Q: What are the two sequences?

A: The target is a CheY or CheY-like receiver domain from Bacteroidota: MSDNSRKYIFLADDDEDDCMLFEDALREVNASTELATANDGVELMNLLGKTVPPPPDVIFLDLNMPKKNGFECLAEIRNSQQYKNIPVVIFSTTGEEEAINKLYEQGANYFVRKPGSFPKLKSAIQRILAIDWGKGGVNTYKENFYFQY

The starting design is a 73-residue minibinder: QKEKAREIFKELIENLEDLKNEIRRFEREQAERSSGGSPSNPEAELARLERIAKYFFKQNAQDKVELAELLKQ

Structure prediction before any mutation:
């Protein structure tokens, strides 16, 4: 039988319309998954401080955010004893190879280029949610870091 | 460089077809609601479709720029 445990997701993205669309897509993929959003990196870190424990099952993290960007957030998460094991999926419009390589080295679990259509956005969310993070879902190889959806 | 431009163009066409299909989905839902005589909230549904369209144009903008650069070569 499939696992019916409720999942809990954080999304950090400074574009409120993108956050609303992500939630639209999430509800079509899995209506029971809970979503919390942050519109900048400071809000994300505050949200983590208010809710952990328990940690979210995964953080979707945009790079270009005001106040504290996605690179800074990733570094803080990975340097925190409390947050360091939370799965982090970078969710960004585009990224140069150097930036993507840096994110891998900093311990992000996947890099997802934001899809160019709503159905592809749903597919990306569905596939990320299908990962069993607690049982070998740890990113192991660089060639798998750039997520295929 | 020619193969990369073809890949970008193919992706843009696929994403455009996806947007057209979302518009068709919206139109079917509106037609079904009209025959049932009970619209839920047409303004909210239109706003969601507008978000989908804005997302399409935003997310495909960089590929359009990259394609233009490749075609100059």
């Amino acid at each position: 039988m499939s696992d019916n445990s409720r999942k809990y997701i954080f999304l950090a993205d400074d574009d409120e319309d993108d956050c609303m669309l992500f939630e639209d897509a999430l509800r079509e993929v899995n209506a029971s998954t809970e979503l919390a959003t942050a519109n900048d990196g400071v809000e994300l870190m505050n949200l983590l401080g208010k809710t952990v424990p328990p940690p979210p099952d995964v953080i979707f993290l945009d790079l270009n955010m005001p106040k504290k960007n996605g690179f800074e957030c990733l570094a803080e998460i990975r340097n925190s004893q409390q947050y360091k094991n939370i799965p982090v999926v970078i969710f960004s419009t585009t990224g140069e190879e150097e930036a993507i390589n840096k994110l891998y080295e900093q311990g992000a679990n996947y890099f997802v280029r934001k899809p160019g259509s709503f159905p592809k956005l749903k597919s990306a969310i569905q596939r990320i949610l299908a990962i069993d993070w607690g049982k070998g879902g740890v990113n192991t190889y660089k060639e798998n870091f750039y997520f295929q959806y | 460089q020619k193969e990369k431009a073809r890949e970008i163009f193919k992706e843009l066409i696929e994403n455009l077809e996806d947007l057209k299909n979302e518009i068709r989905r919206f139109e079917r839902e509106q037609a079904e609601r009209s025959s049932g005589g009970s619209p839920s909230n047409p303004e909210a549904e239109l706003a969601r479709l507008e978000r989908i369209a804005k997302y399409f144009f935003k997310q495909n903008a960089q590929d359009k720029v990259e394609l233009a650069e490749l075609l100059k070569q």

Q: Where does the binder sit?

A: Two binder helices lie against the target's stretch from Arg113 to Lys122, which includes Phe118, and a neighbouring surface where Met20 and Leu21 sit among the acidic Asp15, Asp18, Asp24 and Glu28. All structures and outcomes here are a model's predictions, plausible but untested by experiment.

Q: What happens with binder Asn15 to Asp and Arg51 to His?

A: Asn15, in the first helix, rests on target Gly116 and Ser117 and hydrogen-bonds to Lys120. Arg51, in the second, lies against target Met20 and forms a salt bridge with Asp24. The variant is predicted to weaken binding greatly. Asp15 keeps its neighbours and pairs with Lys120, but His51 retains only Met20. Losing the Asp24 bridge may be the cost, though either change could contribute.

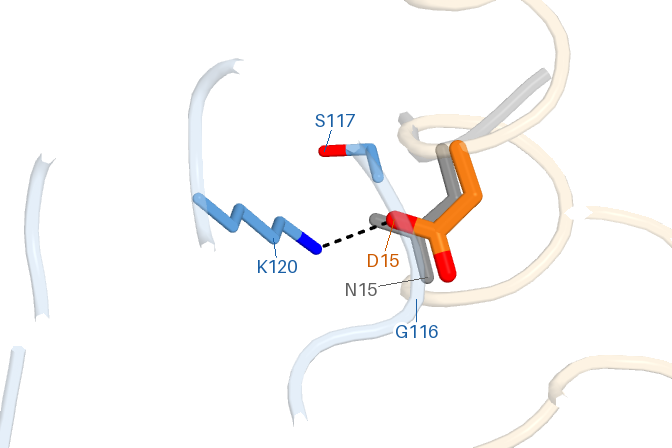
Binder Asn15 to Asp beside target Gly116, Ser117 and Lys120, with the old side chain gray, the new one orange and target residues blue. Each close-up shows one of several predicted models, with close polar atoms joined by dashes; only those that persist from model to model count as bonds in the text.

Q: And binder Asp18 to Asn with Ile52 to Leu?

A: Asp18, in the first helix, hydrogen-bonds to target Ser117 and touches Pro119, while Ile52, in the second, sits against target Phe118. The result is a large predicted loss. The model cannot place this binder reliably, so the cause is unclear. One change removes a charge and the other shifts a branch point.

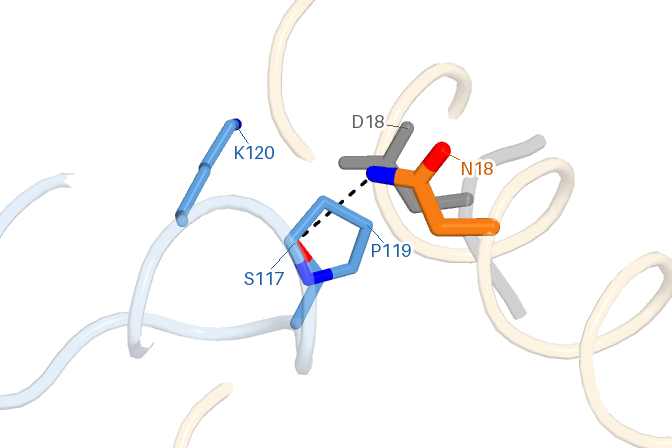
Binder Asp18 to Asn near target Ser117, Pro119 and Lys120.

Q: What about binder Glu22 to Asp and Arg48 to Leu?

A: Glu22 leans on target Phe118, and Arg48 on target Asp24. The pair is predicted to be neutral. Asp22 only grazes Phe118 and Pro119, while Leu48 touches both Asp24 and Phe118, perhaps making up for the shorter acid.

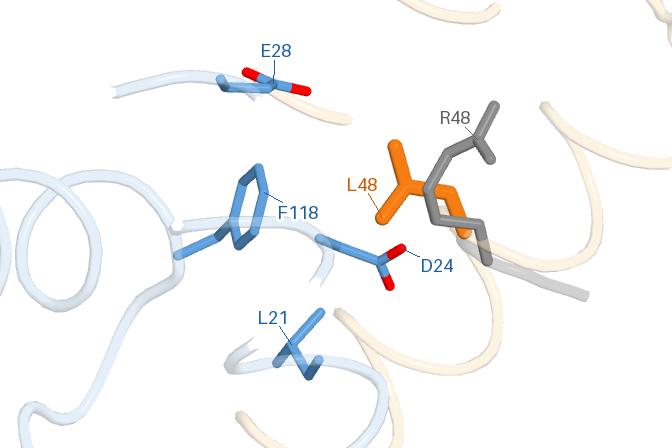
Binder Arg48 to Leu near target Asp24, Glu28 and Phe118.

Q: How do binder Glu22 to Val and Gln59 to Asn fare?

A: Glu22 touches target Phe118, and Gln59, in the second helix, lies along target Lys114. The modelled interaction gets much weaker. No dependable complex emerges, so contacts offer no explanation. Both replacements are shorter and less favorable in helices, which might matter.

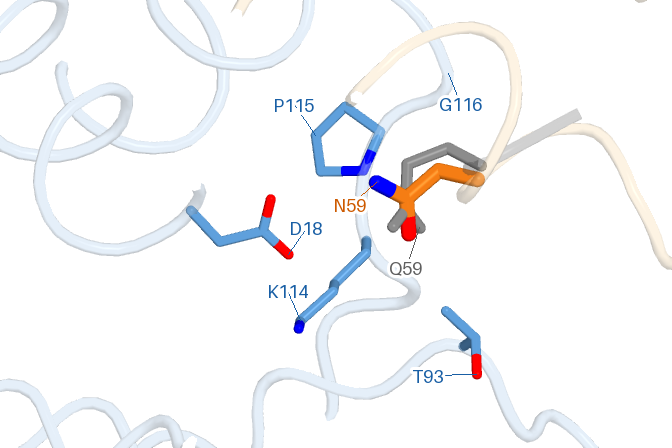
Binder Gln59 to Asn near target Thr93, Lys114 and Pro115.

Q: Suppose binder Ile52 goes to Gly and Lys54 to Ser?

A: Ile52 covers target Phe118, whereas Lys54 only brushes target Asp17. This is predicted to be very harmful. Gly52 leaves Phe118 and scarcely reaches Leu21, and Ser54 has no lasting partner. Glycine probably strips away hydrophobic contact and loosens the helix, although the two changes are not separated.

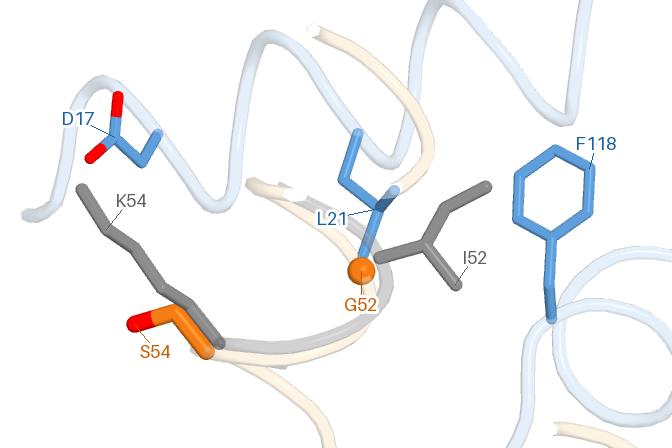
Binder Ile52 to Gly and Lys54 to Ser, with target Asp17, Leu21 and Phe118.

Q: What comes of binder Glu14 to Asp and Gln59 to Met?

A: Glu14 forms a salt bridge with target Lys120, and Gln59 rests on target Lys114. Predicted binding is essentially unchanged. Asp14 hardly reaches Lys120, but binder Asp18 takes up the bridge. Met59 keeps Lys114 and adds Thr93, suggesting that a long, uncharged side chain fits here.

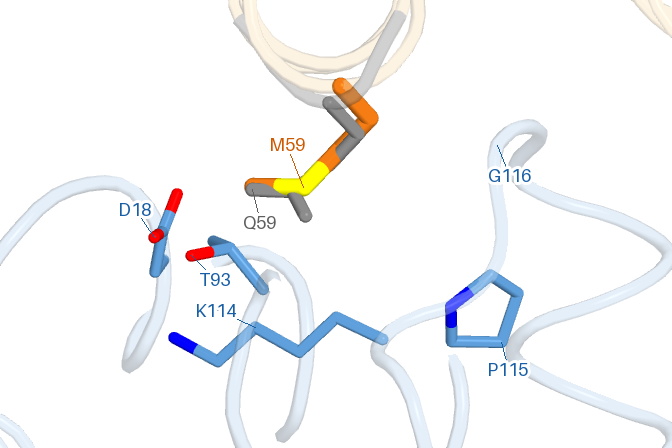
Binder Gln59 to Met near target Thr93 and Lys114.

Q: And binder Arg51 to Met with Asp63 to His?

A: Arg51 touches target Met20 and pairs with Asp24, while Asp63, late in the second helix, pairs with target Arg113. These changes are predicted to be strongly deleterious. Met51 lies against Met20 and Leu21, and His63 against Arg113, but both salt bridges vanish. Packing apparently cannot replace the charge pairing at one or both positions.

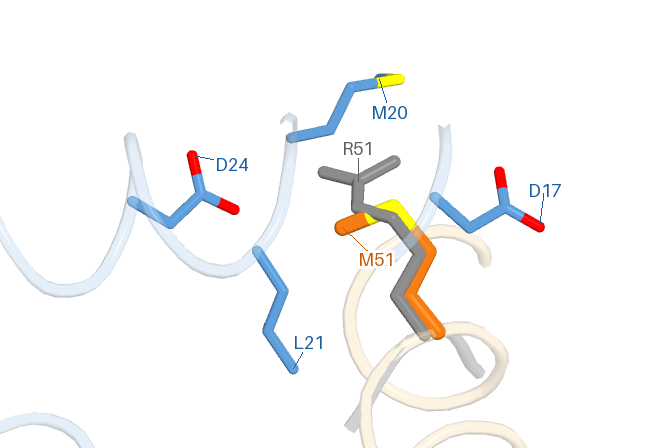
Binder Arg51 to Met near target Met20, Leu21 and Asp24.

Q: What of binder Glu22 to Asp with Tyr55 to Phe?

A: Glu22 meets target Phe118. Tyr55, in the second helix, nestles against target Asp18, Leu21 and Pro115 and hydrogen-bonds to the Pro115 backbone. The variant is predicted to be harmless. Asp22 again makes only glancing contact. Phe55 loses the hydrogen bond but touches Leu21, Pro115, Ser117 and Leu121, so ring packing may compensate.

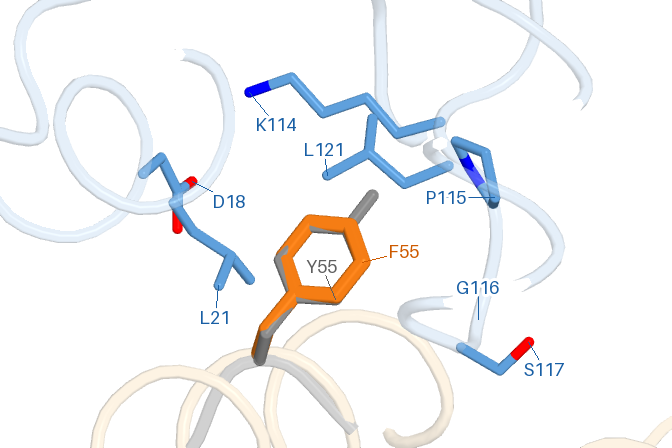
Binder Tyr55 to Phe among target Leu21, Pro115, Ser117 and Leu121.

Q: What follows from binder Arg48 to Lys and Lys64 to Phe?

A: Arg48 rests on target Asp24, and Lys64, also in the second helix, has no regular target partner. This is a predicted gain, and the variant becomes the current lead. Lys48 keeps Asp24, reaches Phe118 and forms a salt bridge with Glu28, while Phe64 stays out of contact. Lysine's carbon chain and charged tip plausibly suit this mixed aromatic and acidic patch, but neither change is tested alone.

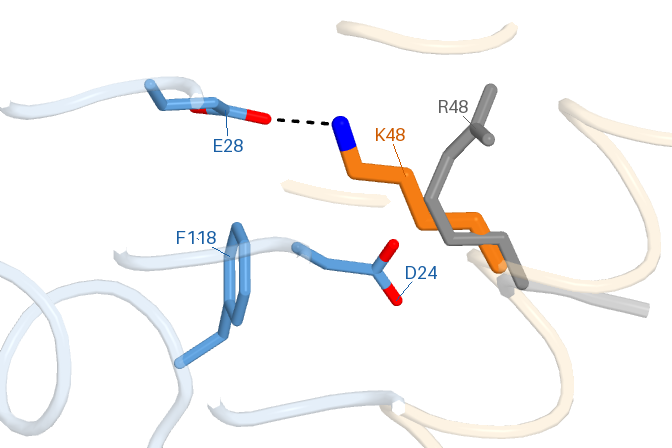
Binder Arg48 to Lys with target Asp24, Glu28 and Phe118.

Q: On that lead, what about binder Asp18 to Tyr and Ile52 to Phe?

A: Asp18 contacts target Ser117 and Pro119, and Ile52 contacts target Phe118. Binding is predicted to weaken sharply. The binder's position becomes uncertain, leaving no contacts to interpret. The rings might crowd the interface, but the smaller Asn and Leu pair also fares badly, so bulk is unlikely to be the whole story.

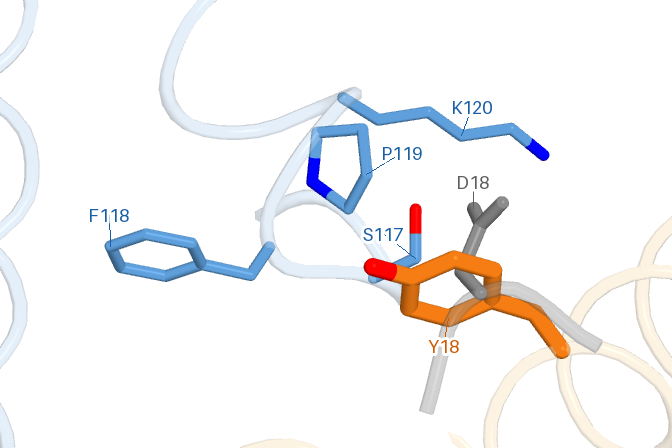
Binder Asp18 to Tyr near target Ser117, Pro119 and Lys120.

Q: And binder Arg25 to Lys with Ser35 to Ala?

A: Both are in the first helix. Arg25 pairs with target Glu28 but also sits near the positive Lys122, while Ser35 makes no stable target contact. The predicted effect is neutral. Neither new residue engages the target, so losing an attraction may be offset by losing a repulsion.

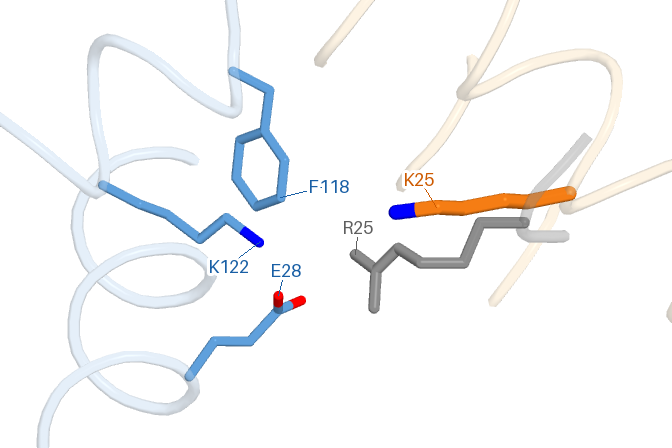
Binder Arg25 to Lys near target Glu28 and Lys122.

Q: How about binder Glu14 to Ser and Tyr55 to Trp?

A: Glu14 pairs with target Lys120, and Tyr55 touches target Asp18, Leu21 and Pro115. The changes are predicted to strengthen binding, and both carry forward in the current lead. Ser14 hydrogen-bonds to Lys120, which gains a salt bridge from binder Asp18. Trp55 keeps the Pro115 backbone hydrogen bond and contacts target Asp18, Leu21, Phe91, Lys114, Ser117 and Leu121. The larger ring likely fills this pocket better while still donating a hydrogen bond, though Ser14 may share the credit.

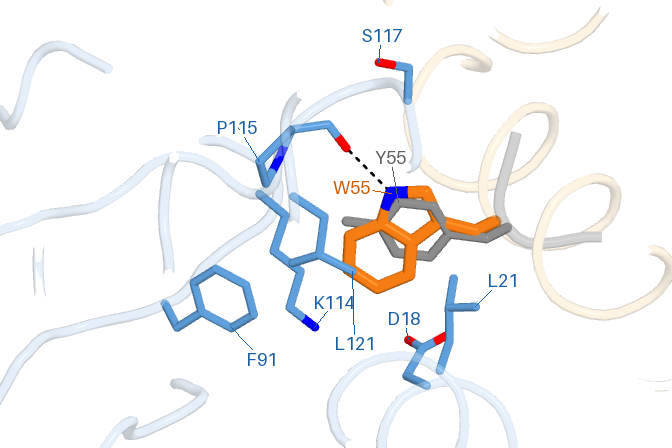
Binder Tyr55 to Trp among target Leu21, Phe91, Pro115 and Leu121.

Q: What if binder Glu22 to Asp is combined with Arg25 to Lys?

A: Glu22 lies on target Phe118, and Arg25 sits between target Glu28 and Lys122. The modelled interaction stays about as strong. Asp22 just skims Phe118 and Pro119, and Lys25 lets go of the target. Both original contacts therefore look peripheral.

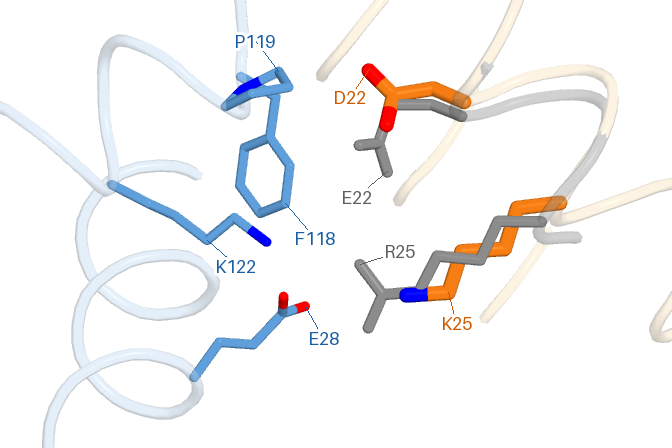
Binder Glu22 to Asp and Arg25 to Lys, with target Glu28, Phe118, Pro119 and Lys122.

Q: And binder Asn15 to Tyr with Arg51 to Met?

A: Asn15 touches target Gly116 and Ser117 and hydrogen-bonds to Lys120. Arg51 now touches target Met20 and Leu21 while pairing with Asp24. The outcome is a predicted loss. Tyr15 keeps its neighbours without the hydrogen bond, and binder Ser14 and Asp18 lose their bonds to Lys120 too. Met51 retains only Met20. Polar contacts are stripped from two places, and either could account for the decline.

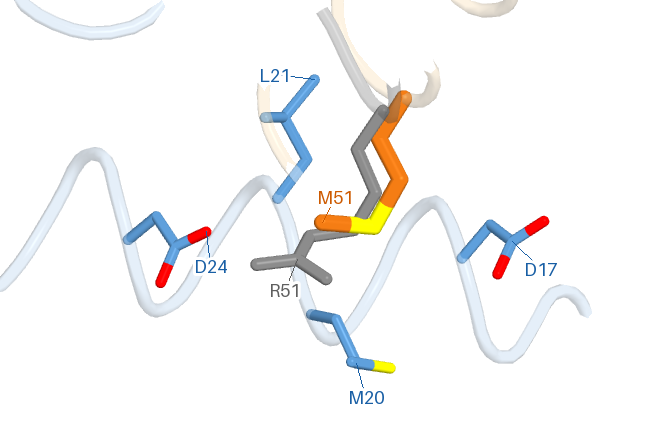
Binder Arg51 to Met beside target Met20, Leu21 and Asp24.

Q: What do binder Lys2 to Arg and Lys10 to Arg do?

A: Both lysines lie early in the first helix, without persistent target contacts. The swaps are predicted to be harmless. The arginines also stay clear of the target and preserve the charge, which probably explains it.

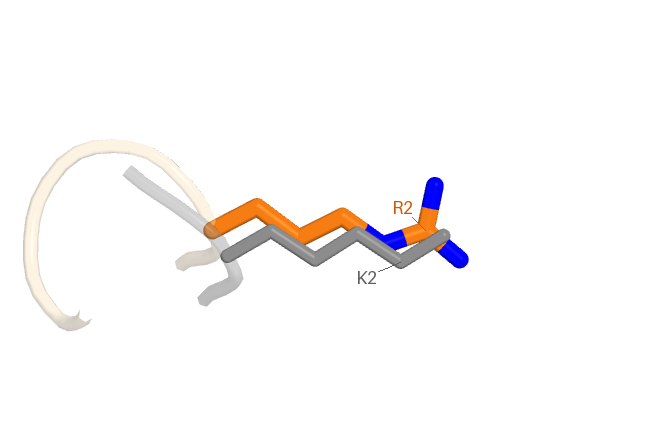
Binder Lys2 to Arg, with no target residue close enough to draw.

Q: And binder Arg6 to Met with Asn21 to Gly?

A: Neither of these first-helix residues engages the target. There is no appreciable predicted gain or loss. Met6 and Gly21 remain uninvolved, so even glycine seems tolerated at this spot outside the interface.

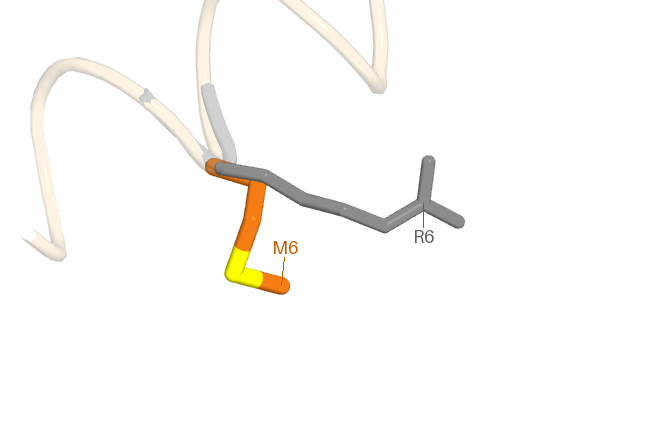
Binder Arg6 to Met, with no target residue near enough to show.

Q: What about binder Ile23 to Phe and Asp63 to Gly?

A: Ile23, in the first helix, has no firm target contact, while Asp63 pairs with target Arg113. The variant is predicted to be neutral. Neither replacement holds the target, but binder Glu11 picks up Arg113. That bridge thus seems replaceable, hinting that Arg51 matters more in the earlier variant that changes both 51 and 63.

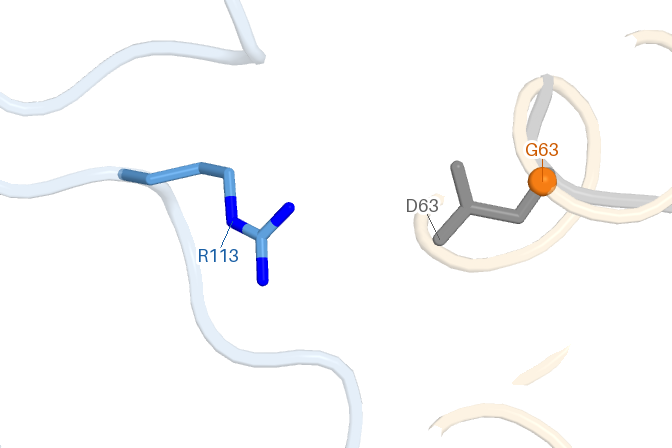
Binder Asp63 to Gly near target Arg113.

Q: And binder Asn15 to Arg with Glu22 to Trp?

A: Asn15 sits on target Gly116 and Ser117 and bonds to Lys120, while Glu22 touches target Phe118. The pair is predicted to weaken binding severely. The model settles on no trustworthy arrangement. Arginine might be repelled by Lys120, or tryptophan might not fit, but both are conjecture.

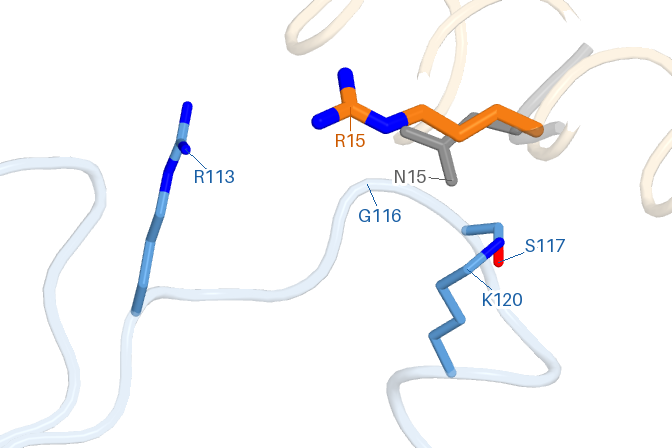
Binder Asn15 to Arg, laid onto the earlier design's pose, near target Arg113, Gly116, Ser117 and Lys120.

Q: Which design comes out best overall?

A: The current lead, carrying Glu14 to Ser, Arg48 to Lys, Tyr55 to Trp and Lys64 to Phe: QKEKAREIFKELISNLEDLKNEIRRFEREQAERSSGGSPSNPEAELAKLERIAKWFFKQNAQDFVELAELLKQ

It is predicted to bind more strongly than the starting design, with a confidently modelled interface.

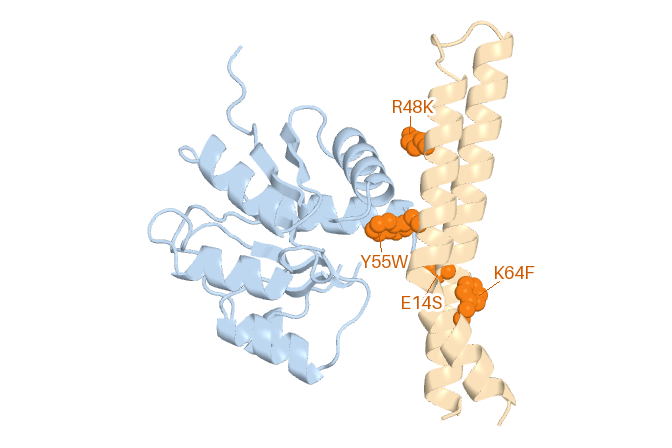
The final complex, with the target pale blue, the binder pale orange and side chains that differ from the start as orange spheres.

Q: What does this target want from a binder?

A: The predictions favor a hydrophobic centre ringed by polar partners, although paired changes leave individual credit uncertain. At binder position 55 they favor an aromatic ring, with Trp reaching target Leu21, Phe91 and Leu121 and bonding to the Pro115 backbone. Ile52 covers target Phe118. Positive side chains face the target's acids: binder Lys48 meets Glu28, Arg51 meets Asp24, Lys54 meets Asp17, and Lys58 meets Asp15 and Asp18.

Along the target's Gly116 to Lys120 stretch, the favored binder residues are small and polar, namely Ser14, Asn15 and Asp18, with Asn60 bonding to the Gly116 backbone. Binder position 59 accepts the long Gln or Met, position 22 accepts either acid, and the salt bridges from 25 and 63 appear dispensable.

The predictions argue against replacing binder Asn15, Asp18, Arg51 or Ile52, since every variant that does so is a predicted loss. They also counsel caution with Val or Trp at 22, Ser at 54 and Asn at 59.